Mutational analysis of a minibinder against tubulin-specific chaperone A

A tryptophan, the only one in its chain, marked one end of the helical surface studied here on tubulin-specific chaperone A from Porphyridium purpureum. From there the site ran through a glutamate-rich middle to a basic patch at the other end. A 73-residue minibinder was mutated against this surface, each candidate being made from, and compared with, the best design so far, termed the current lead. All structures and binding outcomes were computed, and none was tested by experiment.

Target sequence: MAAITARDLKIQTDVVRRLCKELDSYKSELHAHEEKVKQLSAEGEDEARLRQWSNVIEETRNMIPSTEARLSEAVSKLEDTLALAQTSSSSEMQKQIVETENVLERAK

Starting binder sequence: DALRRFLQEEAAKIKARLEELIRVLREDGKNPEALAFAEEVLADFDIDEIVDPDAEDWYRRRYDRAYFLYQDQ

This is the structural model for those sequences.
């Protein structure tokens, strides 16, 4: 069984960082699109076009809980790897540990 | 590692299509909302960070959404 490297920790850290950004983006997109549909509906927009927007909104809405679940799993995995990494005396690993701890703080 | 390289190659294709869409949107000038969305996606596009299928899928979905906005003009 190979020892945990700083690169191993960095990869998992980057996954968590990415999922946080994606989740925020989906939430922002959902809000913006829901407001757009309200505007279009008030303007008497074509029903087929409103249905297309409804499908897009539903897709985005469904991505939020699935992204939250993937984030939760990624955080759990990262925490386990971080614990193993803390037995290393490597300067490179210690730098990565600090970055990882900052990312985990923001993700919680 | 072969999977990672494959995903990054697929992401490069998505990036190129996004760049082409942005060029069309800038030339058209008729849909500033779609252009802003697409430019924001491109600004965050980092092929080196694509390490799993979910990351590639994210950019594919972002491109599909930009294209939907373009067609909705």
């Amino acid at each position: 069984m190979a020892a945990i490297t700083a690169r191993d920790l960095k990869i998992q850290t980057d996954v968590v960082r990415r999922l946080c950004k994606e989740l925020d983006s989906y939430k922002s997109e959902l809000h913006a699109h829901e407001e757009k549909v309200k505007q279009l509906s008030a303007e008497g927009e074509d029903e087929a076009r409103l249905r297309q927007w409804s499908n897009v909104i539903e897709e985005t809405r469904n991505m939020i809980p699935s992204t939250e679940a993937r984030l939760s799993e990624a955080v759990s995995k990262l925490e386990d790897t971080l614990a193993l990494a803390q037995t290393s005396s490597s300067s490179e690993m210690q730098k990565q540990i600090v970055e990882t701890e900052n990312v985990l703080e923001r993700a919680k | 590692d072969a999977l990672r390289r494959f995903l990054q190659e697929e992401a490069a294709k998505i990036k190129a299509r996004l760049e082409e869409l942005i060029r069309v949107l800038r030339e058209d000038g008729k849909n500033p909302e779609a252009l802003a969305f697409a430019e924001e996606v491109l600004a965050d596009f980092d092929i080196d960070e694509i390490v799993d299928p979910d990351a590639e899928d994210w950019y594919r979905r972002r491109y599909d959404r930009a294209y939907f906005l373009y067609q909705d003009q």

The starting design, which served as the first lead, met the target mainly through its third helix. The beginning of this helix and the preceding loop lay by target R18 and R70, its middle faced target E22, E29 and E59, and its end reached target R49 and W53.

(1) Predicted affinity for the target following R65E, with the starting design as reference, decreased sharply. Binder R65, in the middle of helix 3, had formed salt bridges with target E29 and E59, hydrogen-bonded to T60 and rested against E29, H33 and V56. The glutamate still touched target E29 and H33 and made a hydrogen bond to the histidine, but it placed a negative charge beside E29. Replacing attraction with repulsion probably accounted for much of the loss.

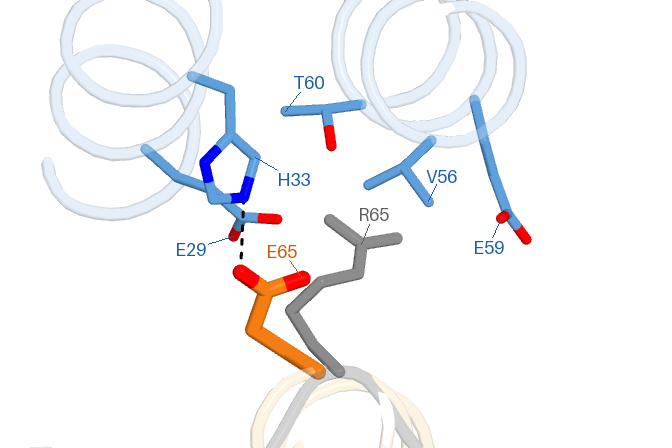
Binder mutation R65E, with the old side chain in gray, the new one in orange and target E29, H33, V56, E59 and T60 in blue. These views use one predicted model apiece and draw its polar contacts as dashes; some don't hold up in repeat predictions, and the text doesn't count them.

(2) Following F68I, the modelled complex showed severely impaired binding. Binder F68, late in helix 3, had lain against target Q52, W53 and V56. Isoleucine is also hydrophobic, but it is shorter and branched, and may have been unable to cover that patch as a flat ring did. The candidate could not be placed reliably on the target, so its contacts remained unknown.

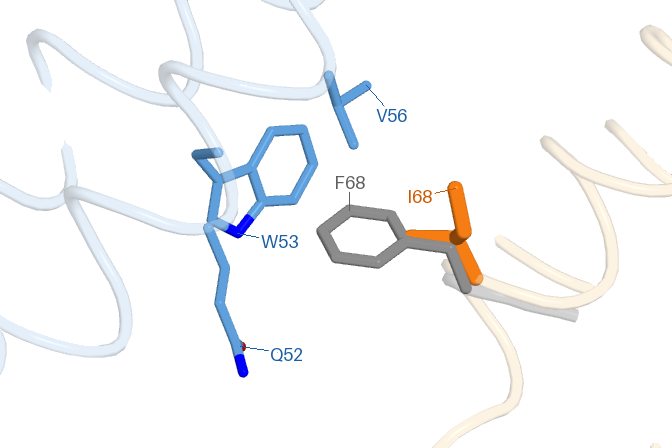
Binder mutation F68I, laid onto the earlier design's pose, with target Q52, W53 and V56.

(3) Next to the current lead, the R65N candidate was predicted to bind the target far worse. No trustworthy arrangement of the complex emerged. Asparagine can form hydrogen bonds, but it lacks the length and charge with which arginine had spanned target E29 and E59, suggesting that polarity alone was insufficient here.

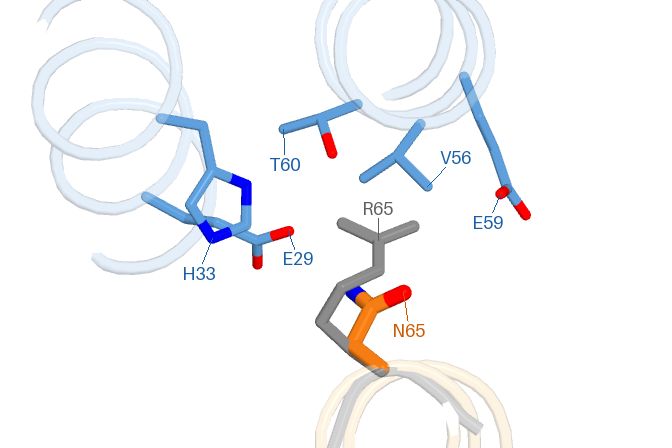
Binder mutation R65N, superimposed on the earlier design's pose, with target E29, H33, V56, E59 and T60.

(4) Following R65A, computed binding to the target was greatly reduced, and the binder's position was again uncertain. Alanine suits a helix and introduces no repulsion, but it cannot replace the bonds to target E29, E59 and T60. Taken together, the acidic, polar and small replacements implied that losing the arginine was costly in itself.

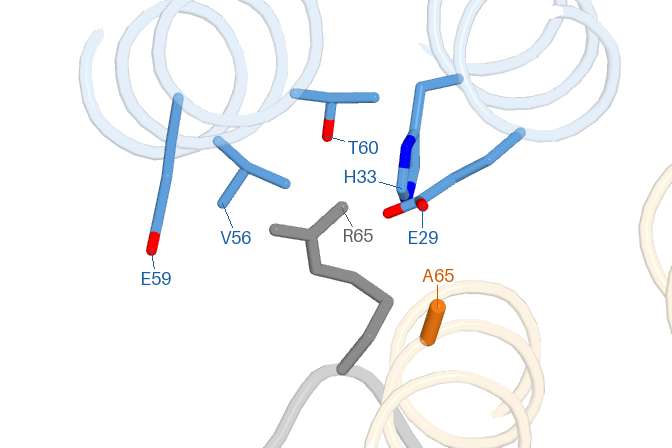
Binder mutation R65A with target E29, H33, V56, E59 and T60.

(5) Predicted engagement of the target by the D52T+L69P candidate waned drastically. Binder D52, in the loop before helix 3, had paired with target R18, while binder L69 had leaned on target W53. Threonine removed the charge at the first position, and proline, which lacks a backbone amide hydrogen, may have distorted the helix at the second. The model offered no dependable pose, and the effects of the two mutations could not be separated.

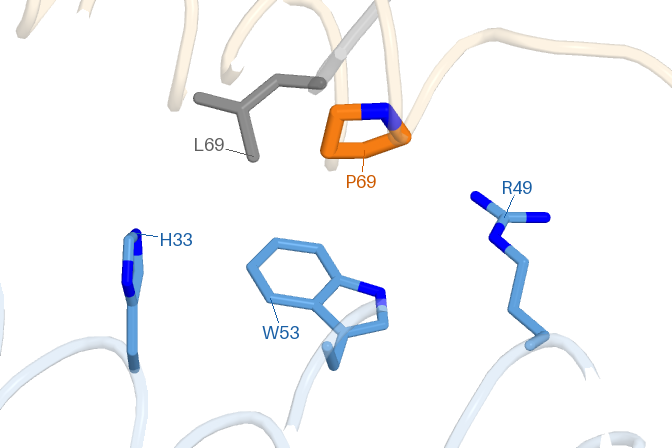
Binder mutation L69P with target H33, R49 and W53.

(6) Expected affinity following R62P fell far below that of the current lead. Binder R62 had formed a salt bridge with target E29 from the middle of helix 3. Proline removed that charge and probably disrupted the helix carrying most of the interface, although the complex was too uncertain to show this. The starting design remained the current lead.

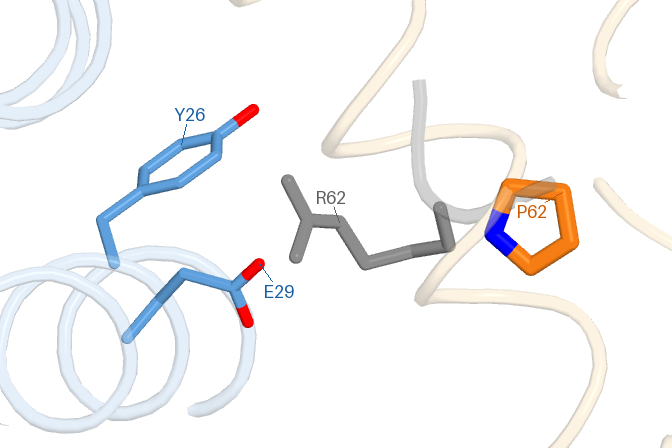
Binder mutation R62P with target Y26 and E29.

(7) Following D54E+W58F, the complex showed improved predicted binding. At the start of helix 3, binder D54 had lain against target R70 and formed a salt bridge with it. The longer glutamate kept these interactions and also reached target R18, despite approaching the like-charged E22. One turn along, phenylalanine covered target E22, S25 and Y26 as tryptophan had, and binder E33 in helix 2 gained a salt bridge with target K36. The added charge pairing may have helped, but neither mutation was tested alone. Both were carried forward in the new lead.

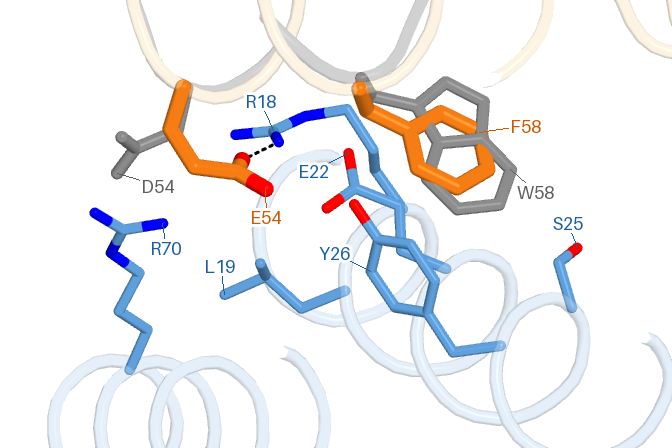
Binder mutations D54E+W58F with target R18, L19, E22, S25, Y26 and R70.

(8) Next to the current lead, the E54R+D72S candidate bound the target worse in the model. Arginine at binder position 54 paired with target E22 and touched L19 and R70, but it set a positive charge beside R18 and R70, the former partners of the glutamate. At the end of helix 3, serine only grazed target R49 and W53, which D72 had held through a salt bridge and hydrogen bonds. Either mutation could have been harmful, and a new backbone hydrogen bond between binder D44 and target K21 evidently did not compensate.

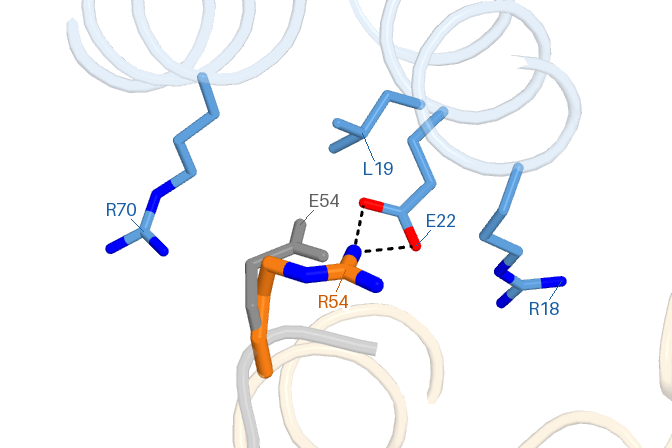
Binder mutation E54R with target R18, L19, E22 and R70.

(9) Following D72S alone, predicted binding to the target was reduced. Serine retained a backbone hydrogen bond with target R49 but lost the salt bridge to it and the hydrogen bond to target W53, along with close packing against both. Binder R65 also lost its hydrogen bond to target T60. The carboxylate thus appeared to secure this end of the helix. Because D72S was detrimental by itself, the preceding result could not be assigned to E54R.

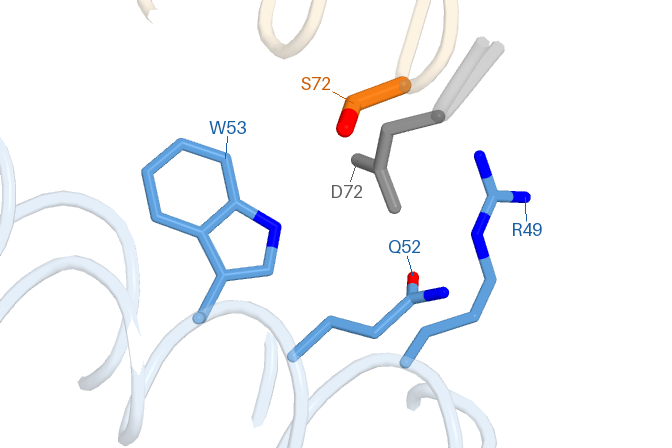
Binder mutation D72S with target R49, Q52 and W53.

(10) Modelled engagement of the target by the E49D candidate waned. Binder E49, in the loop before helix 3, had formed a salt bridge with target K21, whereas aspartate merely brushed target R18. Since the charge was conserved, shorter reach was one possible cause, and the glutamate was retained.

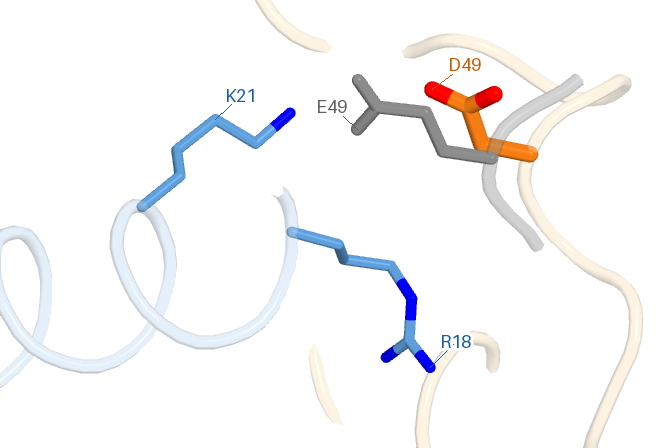
Binder mutation E49D with target R18 and K21.

(11) Computed affinity following E20A, with the current lead as reference, increased. Binder position 20 lay in helix 1, and neither glutamate nor alanine made a lasting contact with the target, so the contacts did not explain the gain. Alanine favors helical structure and might have steadied the binder's own fold. E20A joined D54E+W58F in the current lead.

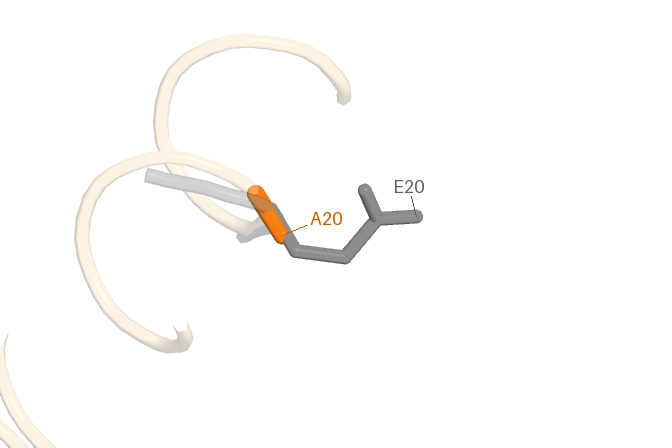
Binder mutation E20A, with no target residue near enough to be drawn.

(12) Following A55G, the complex showed impaired binding in the prediction. The methyl group of binder A55, early in helix 3, had rested against target R18, while glycine made only glancing contact with R18 and E22. Lost packing and a more flexible backbone were both plausible causes. The decline came despite a new salt bridge from binder E49 to target R17 and added packing between binder E33 and target K36.

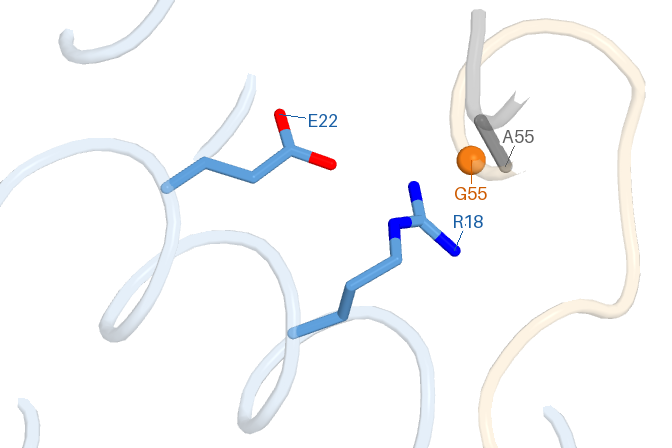
Binder mutation A55G with target R18 and E22.

(13) Next to the current lead, the E54Q+A55T candidate was expected to bind far worse. Glutamine at binder position 54 stayed against target R70 but, being neutral, lost the salt bridge with R18. Threonine at position 55 scarcely met target R18 and E22, and binder R61 lost its pairing with target E59. Both mutations loosened contact with target R18, which may explain the result, although their separate shares were unresolved.

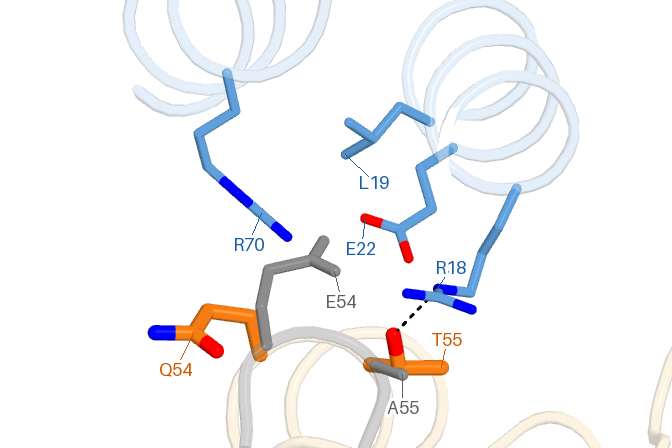
Binder mutations E54Q+A55T with target R18, L19, E22 and R70.

(14) Following D72M, predicted binding to the target was greatly reduced. Methionine gave up the aspartate's contacts with target R49 and W53 and settled against V56 as the binder shifted. Binder V51 and D52 now touched target I11, and binder E49 approached the like-charged target D14. Meanwhile, binder E33 lost its salt bridge to target K36, and binder E54 and A55 no longer rested on target R70 and R18, respectively. As with serine, the result suggested that the aspartate's polar bonds helped to locate the helix.

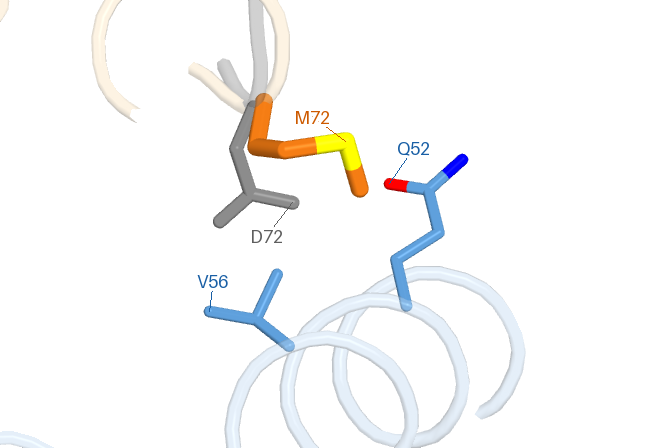
Binder mutation D72M, with the old binder laid onto the new pose, beside target Q52 and V56.

(15) When E49D was made again, now in the lead containing E20A, computed engagement of the target waned steeply. In this background binder E49 had only skimmed target R18 and K21, and it was the aspartate that formed a salt bridge with K21. Binder D44 and Y59 also gained contacts with that lysine, while binder R62 lost its packing against target Y26. These changes did not readily explain so large a loss. Aspartate had fared worse whether the bridge was broken or formed, which argued against reach alone as the cause.

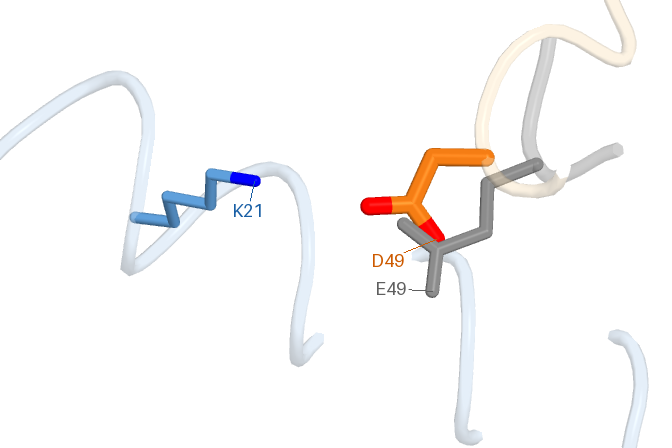
Binder mutation E49D with target K21.

(16) Predicted affinity following L69I decreased sharply relative to the current lead. Binder L69 had sat against the ring of target W53, but isoleucine made only marginal contact with W53 and H33. Packing of binder R62 against target Y26, and of binder R65 against target E29, also disappeared, although binder F68 gained contacts with target R49 and binder D44 with target K21. Since the two side chains are isomers, shape probably mattered, with branching next to the backbone fitting less well.

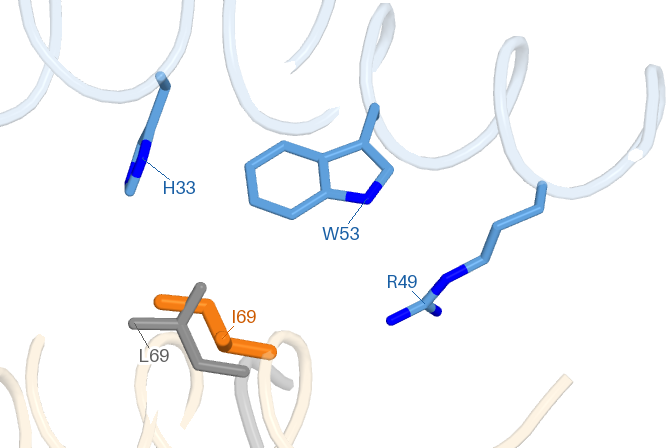
Binder mutation L69I with target H33, R49 and W53.

(17) Following R62V, the modelled complex showed impaired binding. Binder R62 had lain along target Y26 while pairing with E29. Valine made no persistent contact with the target, and the binder adopted a different pose. A short, uncharged side chain presumably could neither reach the tyrosine nor attract the glutamate.

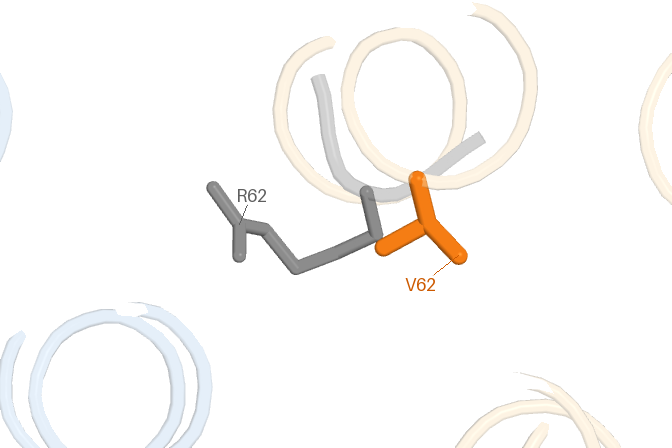
Binder mutation R62V, with the old binder laid onto the new pose and no target residue near enough to be drawn.

(18) Next to the current lead, the R62K candidate was predicted to bind the target better. Lysine preserved the salt bridge with target E29 and the contact with Y26, and it also lay against target S25, hydrogen-bonding to its side chain and backbone. Binder R65 gained a hydrogen bond to the backbone of target V56 and ceased to pack against E29, though it kept that salt bridge. Unlike proline or valine, lysine retained length and positive charge, and its smaller tip may have fitted better beside the serine. The mutation was kept.

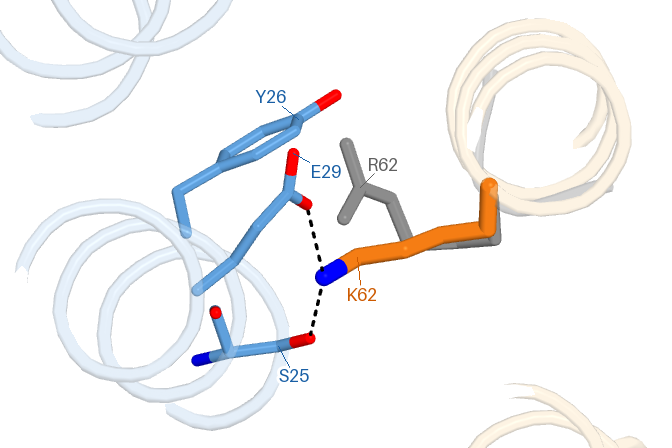
Binder mutation R62K with target S25, Y26 and E29.

The best design overall therefore carried E20A+D54E+W58F+R62K. It was predicted to bind far better than the starting design, and its interface was modelled with confidence.

Final binder sequence: DALRRFLQEEAAKIKARLEALIRVLREDGKNPEALAFAEEVLADFDIDEIVDPEAEDFYRRKYDRAYFLYQDQ

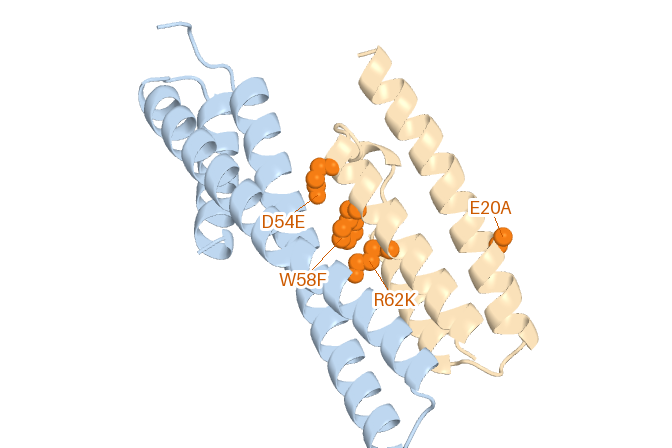
The whole final complex, with the target in pale blue, the binder in pale orange and the side chains that differ from the start as orange spheres.

Overall, the predictions favored a binder helix whose charges complemented the target along its length. The acidic middle of the site called for long, positive side chains: arginine at binder position 65, spanning target E29 and E59, and lysine in preference to arginine at position 62, beside target S25, Y26 and E29. The basic ends suited carboxylates, with binder D72 joining target R49 and W53, and binder D52 and E54 facing the patch formed by target R18 and R70, although positions 52 and 54 were never varied alone.

Among these charges, the models favored specific shapes, namely binder F68 and L69 around target W53, an aromatic ring at binder position 58 over target E22, S25 and Y26, and alanine at position 55 against target R18. They also preferred alanine at binder position 20 and glutamate at position 49, for reasons the contacts left unclear. The changes to avoid, on these predictions, were removing or reversing the charge at position 65, neutralizing position 62 or 72, placing proline or glycine in the interface helix, and exchanging either hydrophobic partner of target W53 for isoleucine.